# A nanobody against a Microviridae nonstructural protein

This site posed a problem of mixed chemistry: greasy side chains lay beside acids and a polar loop, so a binder had to cover hydrophobic surface without stranding hydrogen-bonding groups. The target was a nonstructural protein from unclassified Microviridae, possibly a single domain of it.

Target sequence: MKTEQLNASHLIVSIKDTKSGVFFTPTICRSKADFIRSVQIEAKNPNSMLHKFPADYDLYVVGKWCEYNAVDTIIDDRLGSVLDLCPLS

Starting nanobody: EVQLQASGGGFVQPGGSLRLSCAASGATSSIYLMGWFRQAPGKEREFVSAITVGGREPHYYADSVKGRFTISRDNSKNTVYLQMNSLRAEDTATYYCAWQSLSSFLSSSWYWGQGTQVTVSS

Modelled complex:
């Protein structure tokens, strides 16, 4: 019996509002670097809470996703705050 | 669908106070953040204050209003209030109530209500 196991090439990621304790709706991305880049772009928007209060929002990897298995793994991997990972100045 | 109704604007002398209200109706369970922006003529809309309506409900303030303005929420009415004290001429603006959902964090999509005018003049 052949088992097809694809390396999880996608991450399930979210941002936690550390003041409320609540995670935002998760999304799928290819890598930590892509996730951080997407958050950096958003943190440049002056209307974003990530721009206004970057120390209050933490980036997380919460799992892995594979098209054949859906959620492969549940992960609790805090990457850092928006302030630390997405400096504006 | 969420509808926002803002009220409480008006004319006041410097040093005076006003209280703005924003009532939400409709699909209010999707609301994570409610807050206030303001726009003076010829200027861009700017953040004033926000409160989360989930979790521990932290409060957020722009530096320019900290200590003078207080945001609060009435859970039973889905209503957010902005108490504005020690008002100054530079607080003159149209004040907009706005909300965000948890799914908006990468899009910065605020959903805007109608504005209410605040005029601070002697």
């Amino acid at each position: 019996m052949k088992t097809e196991q694809l390396n999880a090439s996608h991450l399930i990621v979210s941002i936690k509002d550390t003041k409320s304790g609540v995670f935002f709706t998760p999304t799928i991305c290819r890598s930590k670097a892509d996730f951080i880049r997407s958050v950096q772009i958003e943190a440049k928007n002056p209307n974003s809470m990530l721009h206004k209060f970057p120390a209050d929002y933490d980036l997380y990897v919460v799992g892995k996703w594979c098209e054949y298995n859906a959620v492969d793994t549940i992960i609790d991997d805090r990457l850092g705050s928006v302030l630390d990972l997405c400096p504006l100045s | 669908e969420v509808q926002l109704q803002a009220s409480g604007g008006g004319f006041v002398q410097p040093g005076g106070s006003l209280r703005l209200s924003c009532a939400a109706s409709g699909a209010t369970s999707s609301i994570y953040l409610m807050g206030w922006f303001r726009q003076a003529p010829g200027k861009e809309r700017e953040f004033v204050s926000a409160i989360t309506v989930g979790g521990r409900e932290p409060h957020y303030y722009a530096d320019s209003v900290k200590g003078r303005f207080t945001i609060s929420r009435d859970n039973s009415k889905n209503t957010v209030y902005l108490q504005m004290n020690s008002l100054r001429a530079e607080d003159t603006a149209t004040y907009y109530c706005a909300w965000q959902s948890l799914s908006s964090f990468l899009s910065s999509s605020w959903y805007w209500g109608q504005g209410t005018q605040v005029t601070v003049s002697s």

Every structure here, and every gain, loss or tie, was computed rather than measured. Numbering runs sequentially along each chain, without an antibody scheme. Each mutant was built from, and compared with, the best design so far, called the reference.

## The binder's loops at the target's surface

The first mutant combined Y to F at position 32, in CDR1, with L to V at position 102, in CDR3. The predicted effect on affinity was detrimental. The binder's Y32 had hydrogen-bonded to target D17 and S20, and both original residues had rested against target V22 and F24. The mutant could not be placed reliably on the target, leaving no contacts to explain the loss.

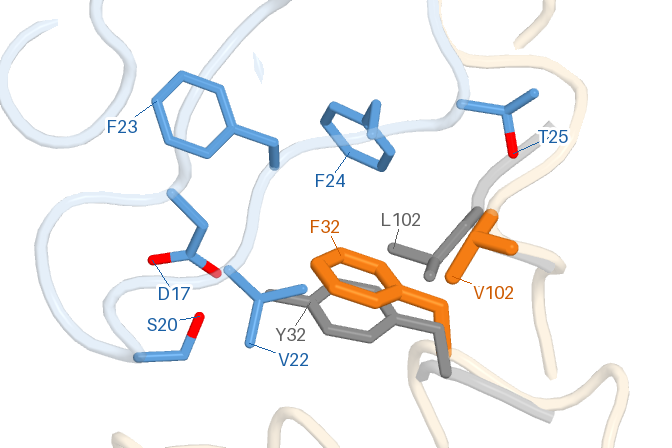
Y to F at position 32 and L to V at position 102 near target D17, S20, V22, F24 and T25, with old side chains gray, new ones orange and target residues blue. The close-ups each come from a single predicted structure, whose polar contacts are dashed; the discussion ignores those that don't recur across predictions.

With A to D at position 50, in CDR2, and S to G at position 107, in CDR3, the interface was predicted to bind about as well as before. The new acid only grazed target M49, while the glycine backbone hydrogen-bonded to target E42. Gains elsewhere may have offset lost contacts with target M49 and S20.

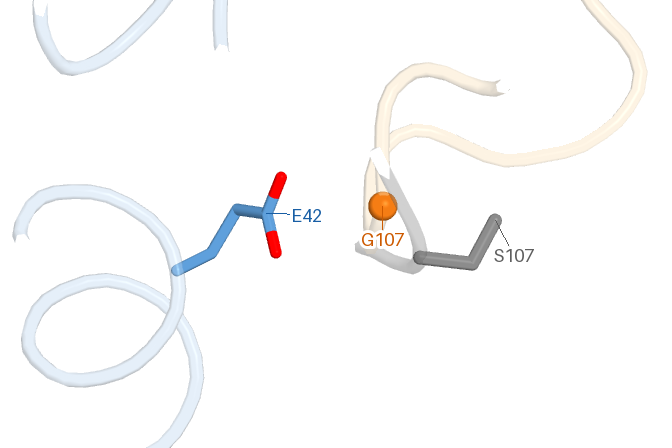
S to G at position 107, with target E42.

If tested, S to T at position 107 would be expected to come out level with the reference. Both side chains merely brushed target E42, so the extra methyl group apparently had little to do.

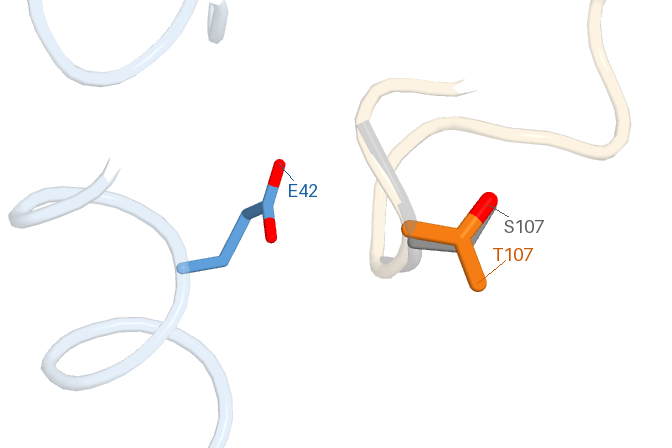
S to T at position 107, with target E42.

Little effect on affinity was expected from S to A at position 103. Either residue made only glancing contact with target T25, suggesting that the hydroxyl was dispensable. The starting design remained the reference.

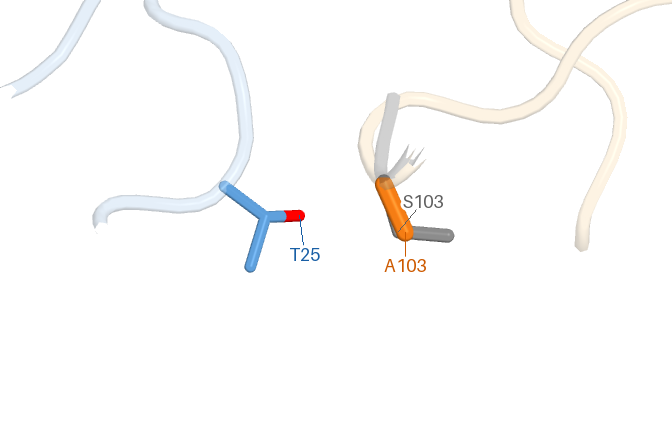
S to A at position 103, with target T25.

## CDR3 along the target's strands and helix

For L to N at position 102, the interface was predicted to bind far better. Asparagine kept leucine's packing against target V22 and F24 and its backbone pairing with T25, while adding hydrogen bonds to the F23 backbone and to T25. A compact amide probably suited this spot because it could satisfy exposed backbone while still covering its greasy neighbors. The binder's Y32 also exchanged target S20 for Y57 as a hydrogen-bond partner. This mutant became the reference.

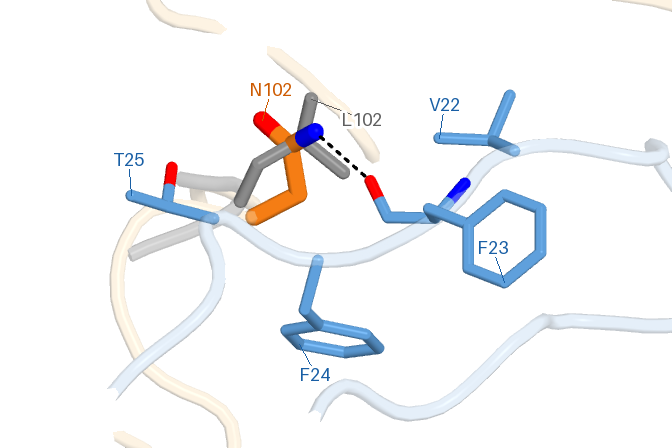
L to N at position 102, with target V22, F23, F24 and T25.

S to G at position 108 was expected to fall far behind the reference. Glycine retained the backbone hydrogen bond to target E42, on the helix, but lost serine's side-chain bond to that acid and its contact with target S48. Losing a well-placed hydroxyl, perhaps along with loop stiffness, was the likely cost.

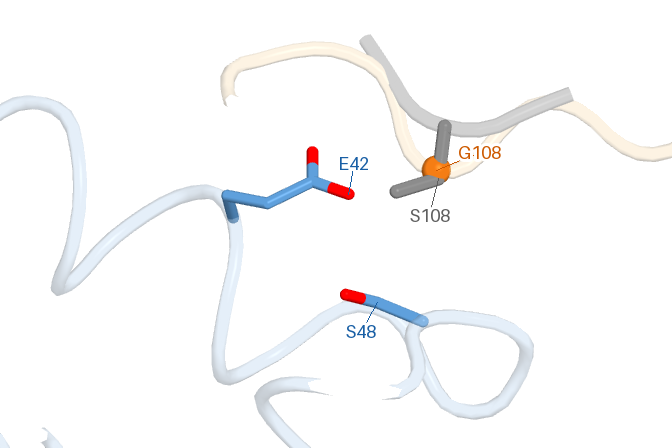
S to G at position 108, with target E42 and S48.

The computed effect of F to G at position 105 was detrimental. The ring had nestled among target V13, S14, I15, F24, T27, F35 and V39, a largely hydrophobic patch spanning strands and helix. Glycine scarcely reached it, and new contact between binder L106 and target I15 evidently did not compensate.

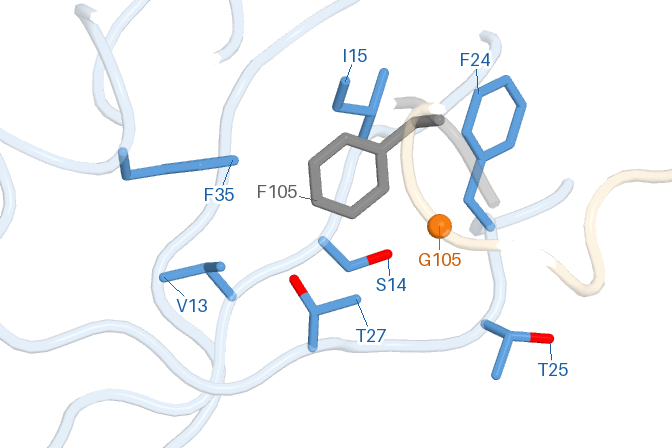
F to G at position 105, with target V13, S14, I15, F24, T25, T27 and F35.

With L to F at position 106, the modelled interface bound worse. The ring kept leucine's contact with target S38 and also reached T27, so the contacts did not explain the decline.

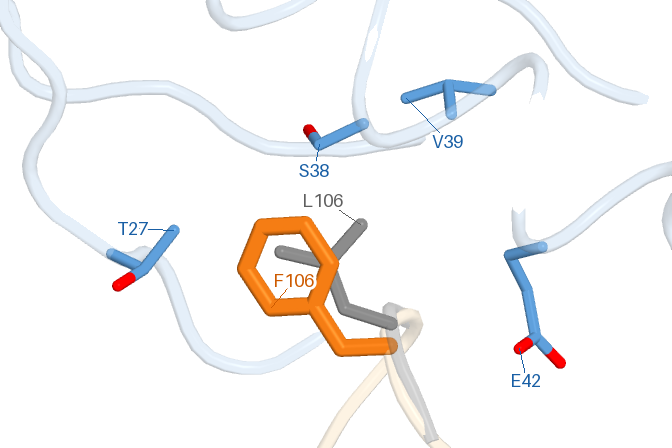
L to F at position 106, with target T27, S38, V39 and E42.

## Around the target's K19 loop and E42

A mutant pairing P to T at position 58, in CDR2, with S to T at position 108 was predicted to finish ahead of the reference. Proline had simply leaned on target K19 and S20, whereas threonine hydrogen-bonded to their backbones. Binder T108 preserved serine's bonds to target E42 and contact with S48. The new bonds offered a plausible explanation, but neither replacement was tried alone. Both were carried forward.

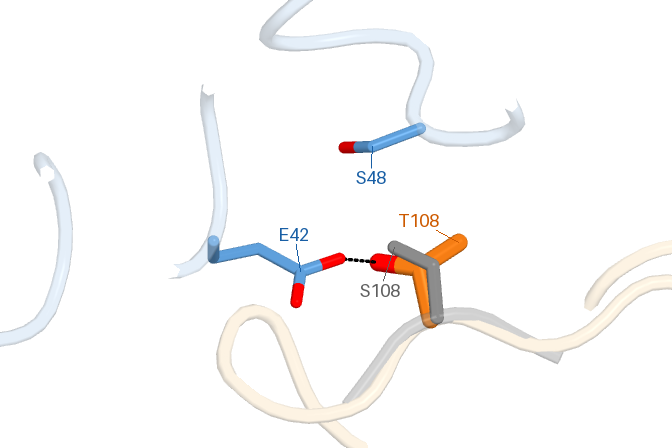
S to T at position 108, with target E42 and S48.

For T to I at position 58, the predicted effect on affinity was unfavorable. Isoleucine, also branched but lacking a hydroxyl, lay against target K19 and S20 without bonding to their backbones. This loop seemed to prefer a polar partner.

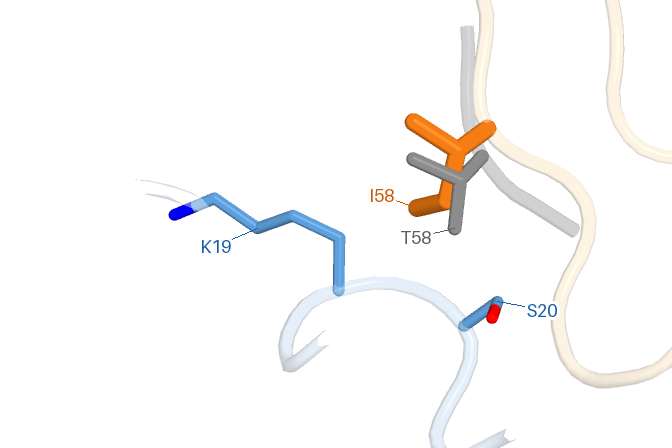
T to I at position 58, with target K19 and S20.

## CDR1, CDR2 and CDR3 around the target's D17 to T25 stretch

Combining Y to M at position 32 with L to N at position 106 gave an interface computed to bind worse. Methionine touched target F24 but gave up tyrosine's hydrogen bonds to D17 and Y57 and its packing on V22. Binder N106 only skimmed target S38 and E42, and binder N102 lost its bond to the target's F23 backbone. The two replacements' shares could not be separated.

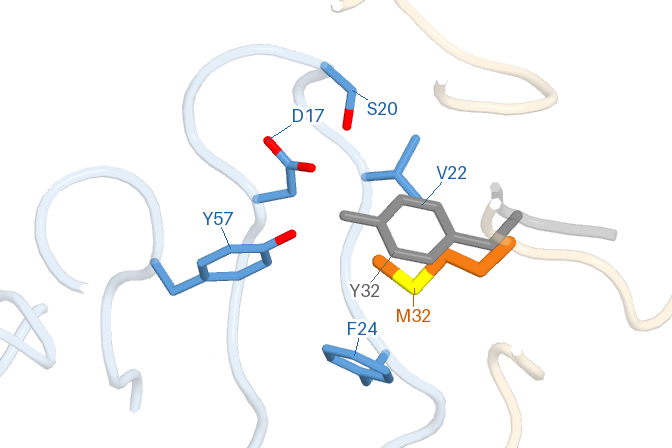
Y to M at position 32, with target D17, S20, V22, F24 and Y57.

Y to R at position 32 was expected to trail the reference. Arginine formed a salt bridge with target D17 and still hydrogen-bonded to target Y57, but no longer covered V22. Binder N102 also lost its contacts with target V22, F23 and F24. Charge pairing apparently could not make up for the fit of the ring.

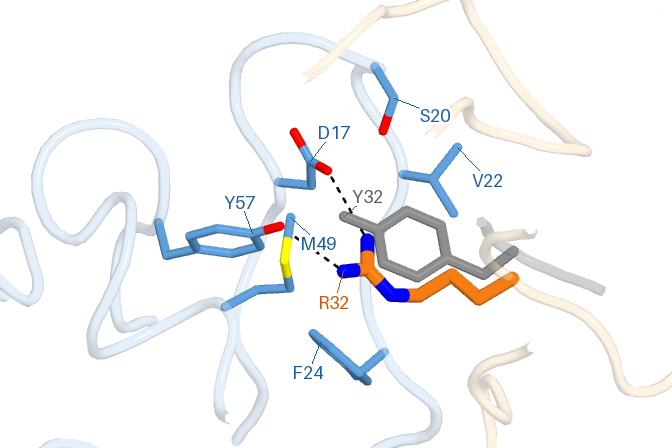
Y to R at position 32, with target D17, S20, V22, F24, M49 and Y57.

The predicted effect of G to I at position 54, in CDR2, was beneficial. Glycine had hardly met target S20 and V22, whereas isoleucine settled against V22, probably burying hydrophobic surface that had been left open. The backbone of binder S107 also gained a hydrogen bond to target E42. This mutant became the reference.

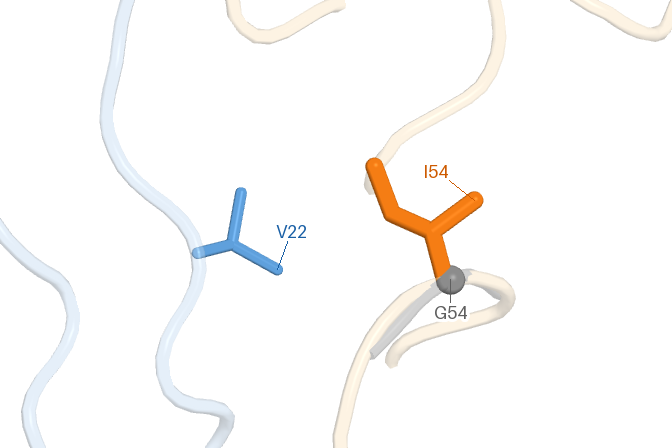
G to I at position 54, with target V22.

With Y to W at position 32, binding was predicted to weaken. The larger ring lay against target D17, V22 and Y57, but lost tyrosine's hydrogen bonds and its contact with F24. Aromatic character alone seemed insufficient.

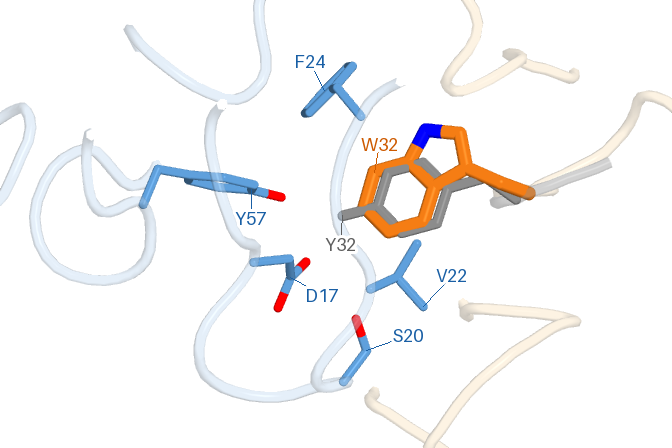
Y to W at position 32, with target D17, S20, V22, F24 and Y57.

If tested, Y to F at position 32 with R to G at position 56, in CDR2, would be expected to land behind the reference. Phenylalanine reproduced tyrosine's packing without its hydrogen bonds. Glycine kept the backbone pairing with target S20 but lost arginine's packing there and its bond to the K19 backbone. Either replacement could have been responsible.

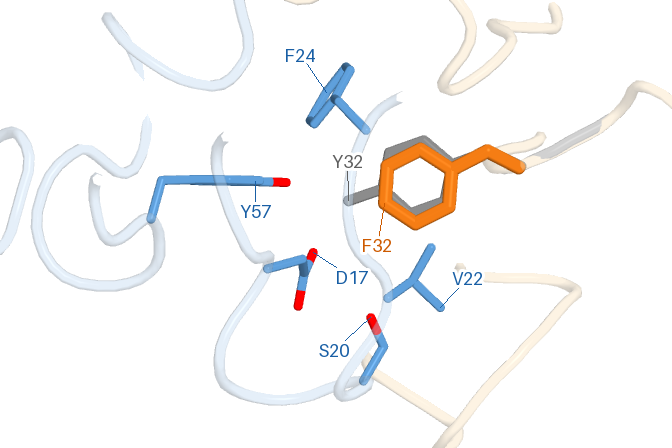
Y to F at position 32, with target D17, S20, V22, F24 and Y57.

R to S at position 56 with N to K at position 102 had a strongly detrimental predicted effect on affinity. Serine stayed against target S20 but did not bond to the K19 backbone. Lysine kept the backbone bonds to target T25 while losing the F23 bond and the packing on V22 and F24. A long, charged chain may have fitted poorly there, although it was never tried alone.

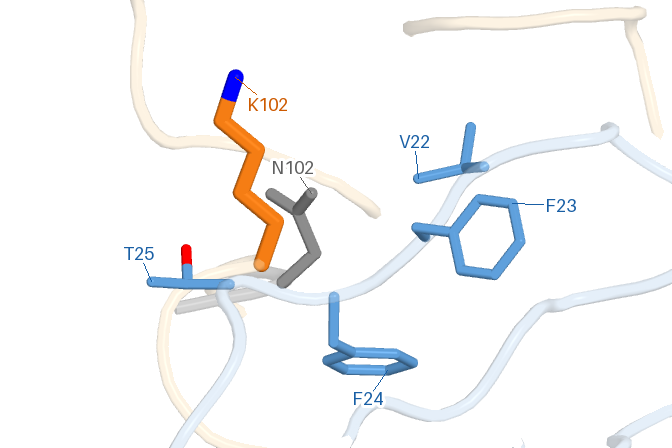
N to K at position 102, with target V22, F23, F24 and T25.

## What the target wants from a binder

The best design carried G to I at position 54, P to T at position 58, L to N at position 102 and S to T at position 108. Its interface was modelled confidently, and it was predicted to bind far better than the starting nanobody.

Final nanobody: EVQLQASGGGFVQPGGSLRLSCAASGATSSIYLMGWFRQAPGKEREFVSAITVIGRETHYYADSVKGRFTISRDNSKNTVYLQMNSLRAEDTATYYCAWQSNSSFLSTSWYWGQGTQVTVSS

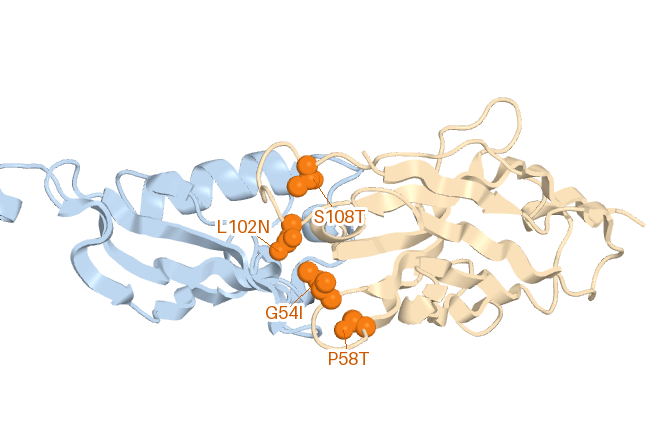
The final complex, with the target pale blue, the binder pale orange and side chains that differ from the start shown as orange spheres.

The predictions favored small polar side chains where the target offered backbone or an acid: binder N102 at target F23, binder T58 at the K19 and S20 backbones, and serine or threonine at position 108 facing target E42. They favored hydrophobic bulk at binder F105, in the patch around target I15, and at binder I54, against target V22. Position 32 did best with tyrosine, whose ring covered target V22 and F24 while its hydroxyl reached D17 and Y57.

Binder R56 and L106 seemed worth keeping, although the evidence for R56 came only from paired replacements. Positions 103 and 107 tolerated the small residues tried. The predictions argued against glycine at 105 or 108, isoleucine at 58, phenylalanine at 106, and trading the tyrosine at 32 for a positive charge or a larger ring.